# Substitutions in a minibinder for a bacterial periplasmic binding protein

The target is a bacterial periplasmic binding protein domain-containing protein.

Target sequence: MRGWIGALASAVMIGMAVPAAAETVSVLTPYLSAVATGEMVETFKADAEKRGWTVSVVDTAGDFGALASRVEDVVNARAGAIVLVSINPAQIQDQVGKAAAAGIPVFAIDGATGPGVTLNVTSDNHALGKTMTDFLFGRLGGKGTIVRFFHSAHPGVHQREIALDEALQATPGIRQAADHYVQVPGQIDDSRNAMDAMLAANPAPGAIDAVWAAWDEPGIGALLALQAAGRTDIVIAGIDGNPQAVDLIRQCTPFIATVRQNFAEMATITAGQMAKVFAGGKPDAAELYAPGTLITRDSLGVTCP

Starting binder: MTIEEKEKLYNHVQYLIIKEEKASKKEIAKALGFTEEEVKSLAKEYLKKFPKSDEPVYKYLKRGKLI

Structure prediction before any mutation:
């Protein structure tokens, strides 16, 4: 009885391979139209489908009530997993709790940890904030006056603000003269108008030395105000690595730094960790990070006049 | 009070804002496993940081009778 008895065992192995296509994954977000969220969802879906998973995507277009309702629908349909993208799961904690009670694992990308969340994969937003803030404060020589553009509703932005607060406490030579909670949508125009108001309230040269922008778009809005006012003495730093912001750094504008996020890597890490959980394992931690990269004039090889 | 405890209050207030719910100091304390005095202390600490902020959690804590 030779290797063709192994062929009969191969037929058994074929039968054992059939269940691998049973995983159903529901991806939900209020922000699918945002470029960064779209990249995370598209990359995740492509990776998950290569693994043999069935992926559905739900966009609620900024409606958190609809998001909560659609999570309940997914729980009632007995999905194999839920993936929440670009939101704080605590904002729909009742529905996350229902998923957990039903034994459905909840994953987050660009979100936060919390009760009933198996894993969040994001940038280390405190480290992004620290990296940008340390660069900006170093550029100021540890002395000067900043203004803050922020939006704490996004959990990652909130963590960057914590890093700024720690840096301000540790650096008594730098003070914050003003802040602005940036409206979304319309963040560029809103930030331009707020920067105009800050300049009008602080007209003296040297009254403001830098703009700390929690992400690139408010920084771009602030730059538009500075350009309209003919100001070149106030520097701007942001976060995301937005192509427009990178171009502004390369062009030697007052926009001097950003921190690039790796949205595709966050999605890829998430799918890999979910495969471990589906196999009966645990994620490597409650929160995992894709690394960010500081982008400056120097890192782009640019010498400014 | 730890950074984790501060974040618990922040996240719960964000949840209340999104649901358009008002909650008493007692209800917040119960939800988070804090005492009412801990909730008050955390709220006061947060408000000292940004005395004239447009931030929605700041506005909620300022107007919400938590201090």
């Amino acid at each position: 009885m030779r290797g063709w008895i192994g062929a009969l065992a191969s037929a058994v192995m074929i039968g054992m391979a059939v269940p691998a296509a049973a995983e159903t994954v529901s991806v939900l977000t209020p922000y699918l139209s945002a470029v960064a969220t779209g990249e995370m969802v598209e990359t995740f879906k492509a990776d998950a489908e290569k693994r043999g998973w069935t992926v559905s995507v739900v966009d609620t277009a900024g409606d958190f009530g609809a998001l909560a309702s659609r999570v309940e629908d997914v729980v009632n349909a007995r999905a194999g997993a839920i993936v929440l993208v670009s939101i704080n799961p605590a904002q729909i904690q009742d529905q996350v709790g229902k998923a957990a009670a039903a034994g459905i694992p909840v994953f987050a990308i660009d979100g936060a940890t919390g009760p009933g969340v198996t894993l969040n994969v994001t940038s280390d937003n405190h480290a992004l904030g620290k990296t940008m803030t340390d660069f900006l404060f170093g550029r100021l020589g540890g002395k000067g006056t900043i203004v803050r553009f922020f939006h704490s509703a996004h959990p990652g932005v909130h963590q960057r603000e914590i890093a700024l607060d720690e840096a301000l406490q540790a650096t008594p030579g730098i003070r914050q003269a003003a802040d602005h909670y940036v409206q979304v949508p319309g963040q560029i125009d809103d930030s331009r108008n707020a920067m105009d108001a800050m300049l009008a309230a602080n007209p003296a040269p040297g009254a403001i030395d830098a703009v700390w922008a929690a992400w690139d778009e408010p920084g771009i809005g602030a730059l538009l105000a500075l350009q309209a006012a003919g100001r070149t003495d106030i520097v701007i730093a942001g976060i995301d690595g937005n192509p427009q912001a990178v171009d502004l750094i390369r062009q030697c504008t007052p926009f001097i730094a950003t921190v690039r996020q790796n949205f595709a890597e966050m999605a890829t890490i998430t799918a890999g960790q979910m495969a471990k959980v589906f196999a009966g394992g645990k994620p490597d931690a409650a929160e995992l990070y894709a690394p960010g990269t500081l982008i400056t004039r120097d890192s782009l090889g640019v010498t400014c006049p | 009070m730890t950074i984790e405890e501060k974040e618990k209050l922040y996240n719960h207030v964000q949840y209340l804002i999104i649901k358009e719910e008002k909650a008493s100091k007692k209800e917040i304390a119960k939800a988070l496993g804090f005492t009412e005095e801990e909730v008050k202390s955390l709220a006061k600490e947060y408000l000292k940081k940004f005395p004239k902020s447009d931030e929605p959690v700041y506005k909620y804590l300022k107007r919400g009778k938590l201090i």

All structures and binding outcomes here are computational estimates, and none has been measured.

## Binder helix 1 and the start of helix 4

Y15->F + E55->F is predicted to impair binding relative to the starting binder, our initial reference. It removes a hydroxyl from helix 1 and makes an acidic loop residue aromatic. Neither binder can be placed reliably on the target, so contacts cannot explain the result.

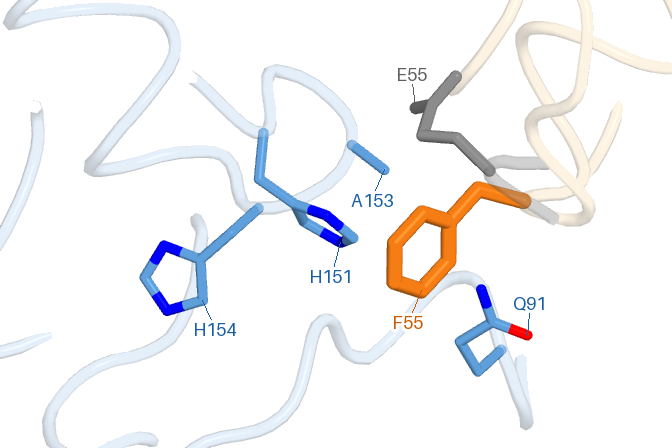
E55->F near target Q91, H151, A153 and H154, with the old binder overlaid on the new pose (old side chain gray, new orange, target residues blue). Throughout, dashed lines are the polar contacts of just the one model drawn; some don't hold up in repeat predictions, and the text doesn't count them.

E7->H + E55->Y + P56->W is also expected to hurt. Two negative charges go, and a bulky indole replaces the proline in helix 4. The binding mode stays uncertain.

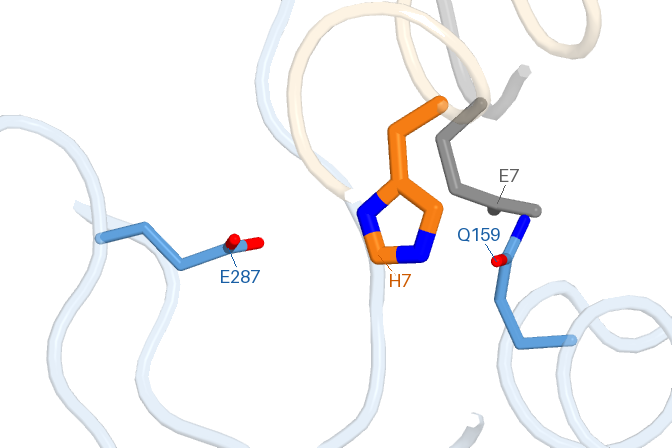
E7->H near target Q159 and E287, with the old binder overlaid on the new pose.

With Y15->F + P56->S, the prediction is again impaired binding. Serine allows more backbone freedom than proline, but there is no dependable complex to show whether that matters.

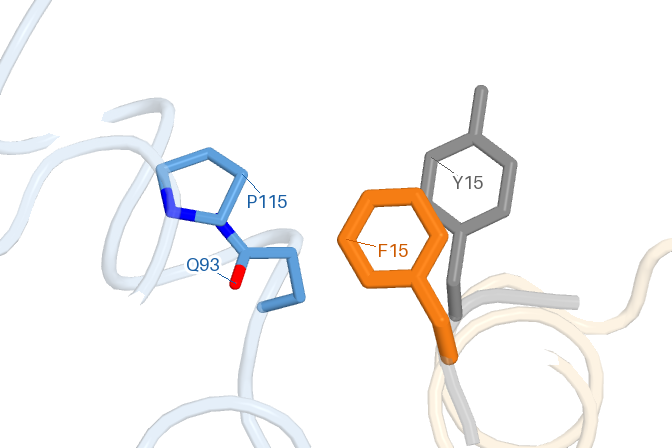
Y15->F near target Q93 and P115, with the old binder superimposed.

Y15->I + E55->R is expected to hurt as well. It puts a branched aliphatic residue on helix 1 and reverses a loop charge, without settling where the binder sits.

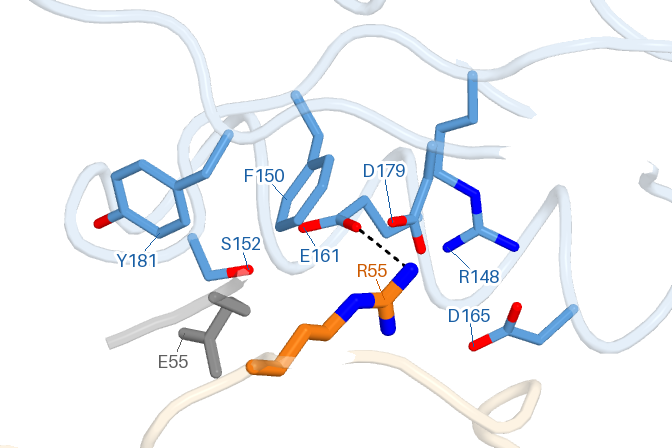
E55->R with target residues including F150, E161, D179 and Y181.

The pair E7->G + Y10->W is predicted to impair binding, so the start remains the reference. Glycine could destabilize helix 1 and tryptophan could be too large, though both are guesses while the placement is unresolved.

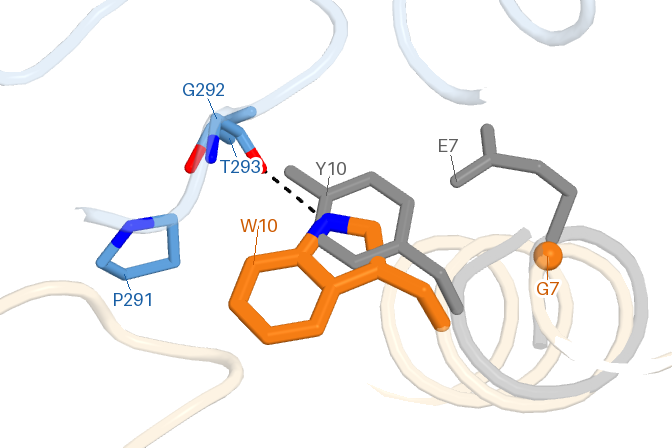
E7->G + Y10->W near target P291, G292 and T293, with the old binder superimposed.

Y10->F + Y15->V is predicted to improve binding greatly and becomes the reference. The previously unplaced binder now has a defined position, with its F10 against target S152 and H158 and its V15 against target Q91. Phenylalanine may suit this spot because it supplies a ring without a hydroxyl to bury. However, the substitutions arrive together, so neither can take the credit alone.

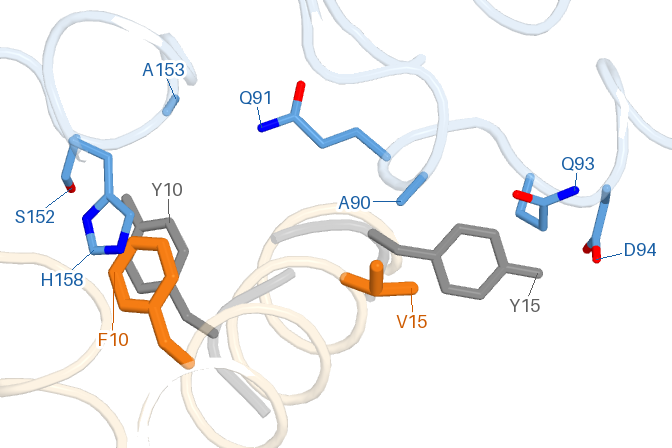
Y10->F + Y15->V with target residues including Q91, D94, S152 and H158.

## The binder loop and helix 1, facing target Y181 and Q91

I18->V + F50->H + D54->N is expected to help, and all three are carried forward. On helix 1, the smaller V18 keeps isoleucine's contacts with target F64 and Q91. In the loop, F50 lies against target R148 and Q176, whereas H50 hydrogen-bonds to target D179.

Binder N54 retains the aspartate's hydrogen bond to the backbone of target Y181 and its packing there, but gives up contacts with target D179 and H180. Binder E55 also gains contact with Y181. A more polar, less acidic loop may suit the region around D179, although the individual contributions are not separated.

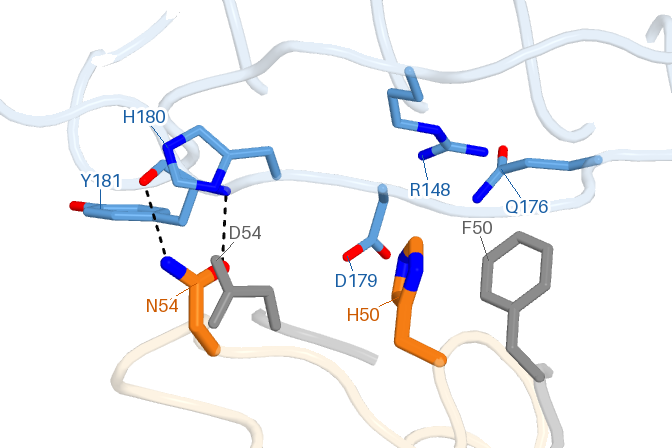
F50->H + D54->N with target R148, Q176, D179, H180 and Y181.

For N54->F + E55->Y, binding is predicted to be severely impaired. In the reference, N54 bonds to the backbone of target Y181, while E55 lies along target F150, S152 and Y181 and hydrogen-bonds to S152. The variant has no reliable placement, perhaps because two large rings cannot reproduce those polar interactions.

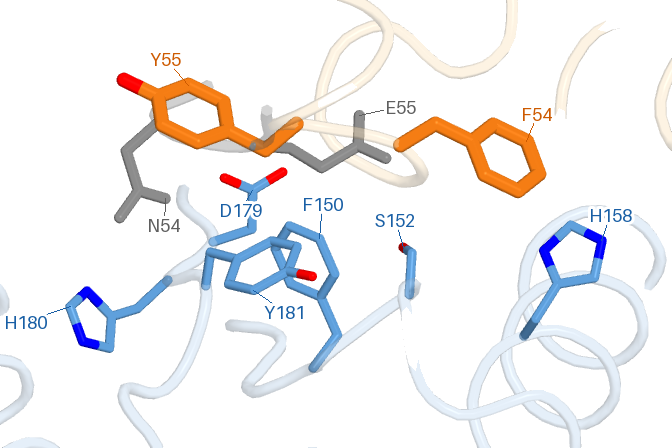
N54->F + E55->Y with target residues including F150, S152, D179 and Y181.

V15->Y + N54->D, which restores two starting residues, is predicted to improve binding and gives the new reference. Where valine meets only target Q91, Y15 also reaches Q93 and D94 and hydrogen-bonds to D94. Elsewhere, binder I3 gains contact with target I162, and binder N11 bonds to target N88.

The loop gives something up: D54 only grazes target Y181, and H50 loses its bond to target D179. The gains along helix 1 plausibly outweigh these losses. Y15 is also present in the poorly placed starting binder, so its value seems to depend on the surrounding sequence.

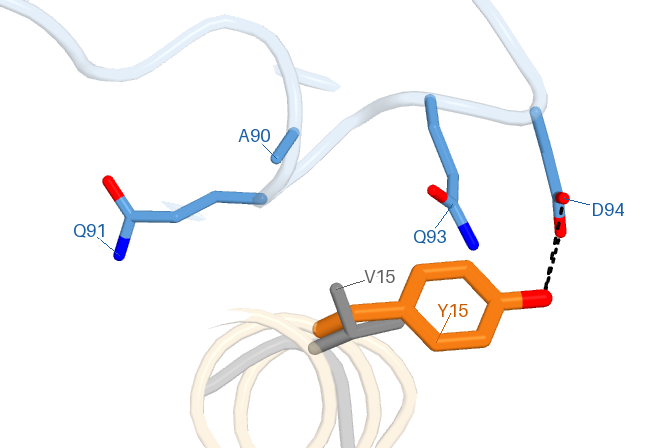
V15->Y with target A90, Q91, Q93 and D94.

## Around target D165, D179 and D94

K49->L + S53->T leaves predicted binding essentially unchanged and is not kept. Binder K49, on helix 3, forms a salt bridge with target D165, which leucine merely brushes. In the loop, T53 adds a faint contact with target Y181 to serine's marginal ones with F150 and D179. The salt bridge may be worth little, unless threonine offsets its loss.

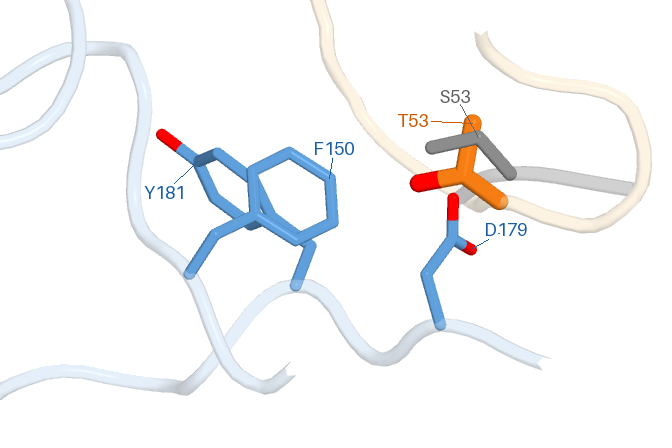
S53->T with target F150, D179 and Y181.

Y15->K + H50->R is expected to hurt badly. Lysine loses tyrosine's packing and its bond to target D94, only skimming target A90, Q91 and Q93. Arginine replaces histidine's slight contacts with salt bridges to target E161 and D179, but brings its positive charge close to target R148. Binder Q14 also loses its hydrogen bond to the backbone of target S152. The new salt bridges apparently cannot make up for the repulsion and the lost helix 1 contacts.

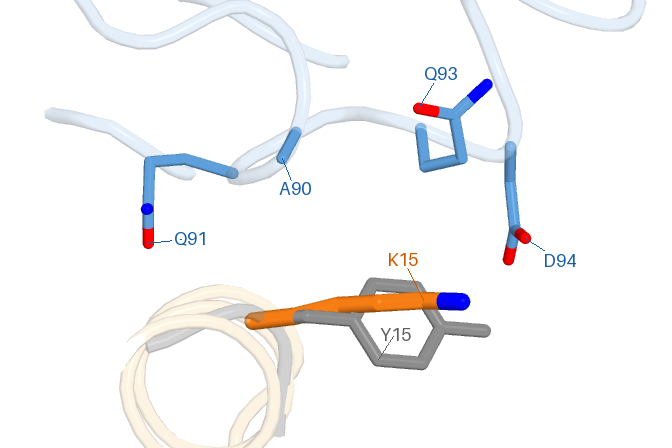
Y15->K with target A90, Q91, Q93 and D94.

## The middle of binder helix 1 and the loop into helix 4

Q14->M + D54->S + P56->A is predicted to impair binding sharply. In the reference, Q14 rests on target Q91 and bonds to the S152 backbone, while P56 sits against target Y181 and D54 hardly reaches it. Methionine lacks glutamine's amide, and alanine offers less surface than proline. Either could matter, but the variant's position is too uncertain to tell.

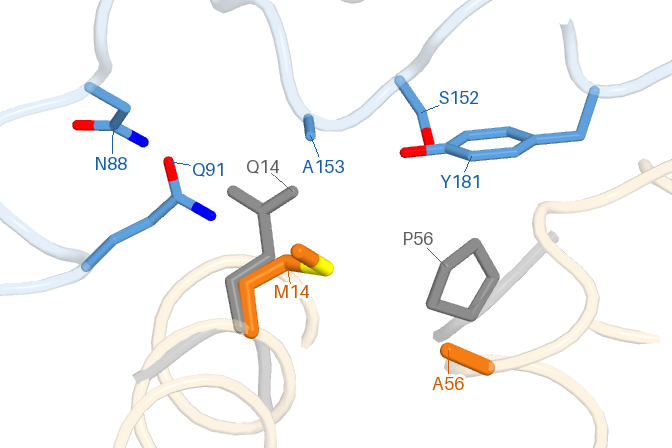
Q14->M + P56->A overlaid on the reference pose, with target N88, Q91, S152, A153 and Y181.

Y15->R + P56->V is expected to hurt a great deal, and no trustworthy binding mode remains. It removes both the tyrosine lying across target Q91, Q93 and D94 and the proline against target Y181. Arginine could in principle pair with D94. Taken with the lysine variant, though, this suggests that charge is a poor replacement for the ring, even if neither substitution is tested alone.

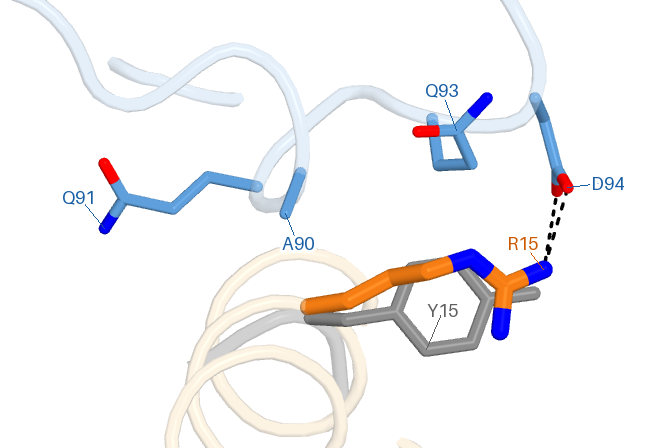
Y15->R with target A90, Q91, Q93 and D94.

With Q14->L + V18->T + K52->Y, the prediction is strongly impaired binding, and the reference stands. Leucine cannot make Q14's bond to target S152, and threonine puts a hydroxyl where V18 meets target F64 and Q91. Tyrosine adds bulk at loop position 52, where lysine scarcely contacts target D179. The variant cannot be placed with confidence, so the cause stays open.

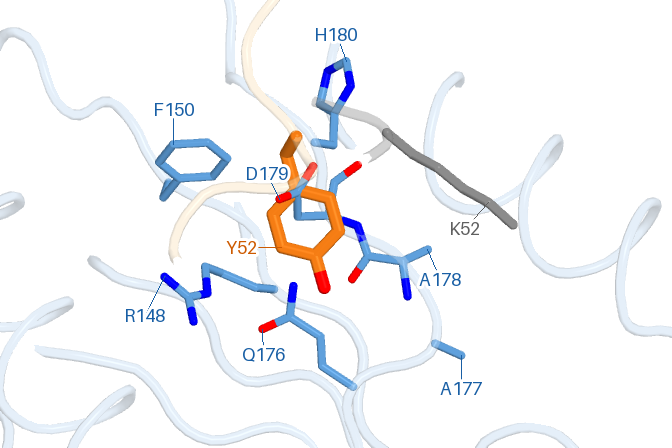
K52->Y overlaid on the reference pose, with target residues including R148, F150, Q176 and D179.

## The whole interface

The best design overall is the reference produced by V15->Y + N54->D. It differs from the start by Y10->F + I18->V + F50->H, has a confidently modelled interface, and is predicted to bind far better.

Final binder: MTIEEKEKLFNHVQYLIVKEEKASKKEIAKALGFTEEEVKSLAKEYLKKHPKSDEPVYKYLKRGKLI

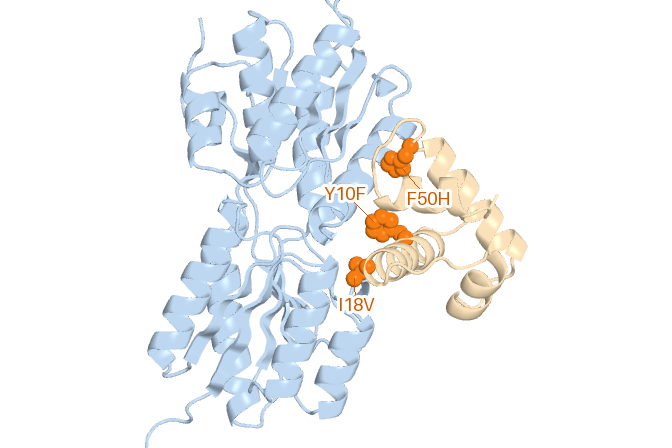
The final complex, with the target pale blue, the binder pale orange and the side chains that differ from the start as orange spheres.

The predictions favor an interface carried mainly by binder helix 1. That means phenylalanine at position 10 against target S152 and H158, tyrosine at 15 reaching target D94, and an aliphatic residue at 18 against target F64. The amides of N11 and Q14 bond to target N88 and the S152 backbone, respectively. Around them, binder I3 meets target I162, E7 bonds to target H158, and K19 pairs with target D94.

In the second patch, the favored binder keeps E55 bonded to target S152 and P56 against target Y181, with histidine at 50 and a small polar residue at 54. The charge at binder position 49 looks less important. The predictions argue against positive residues at 15, hydrophobic replacements at 14, aromatic pairs at 54 and 55, and replacing P56, with the caution that each was tested only alongside other substitutions.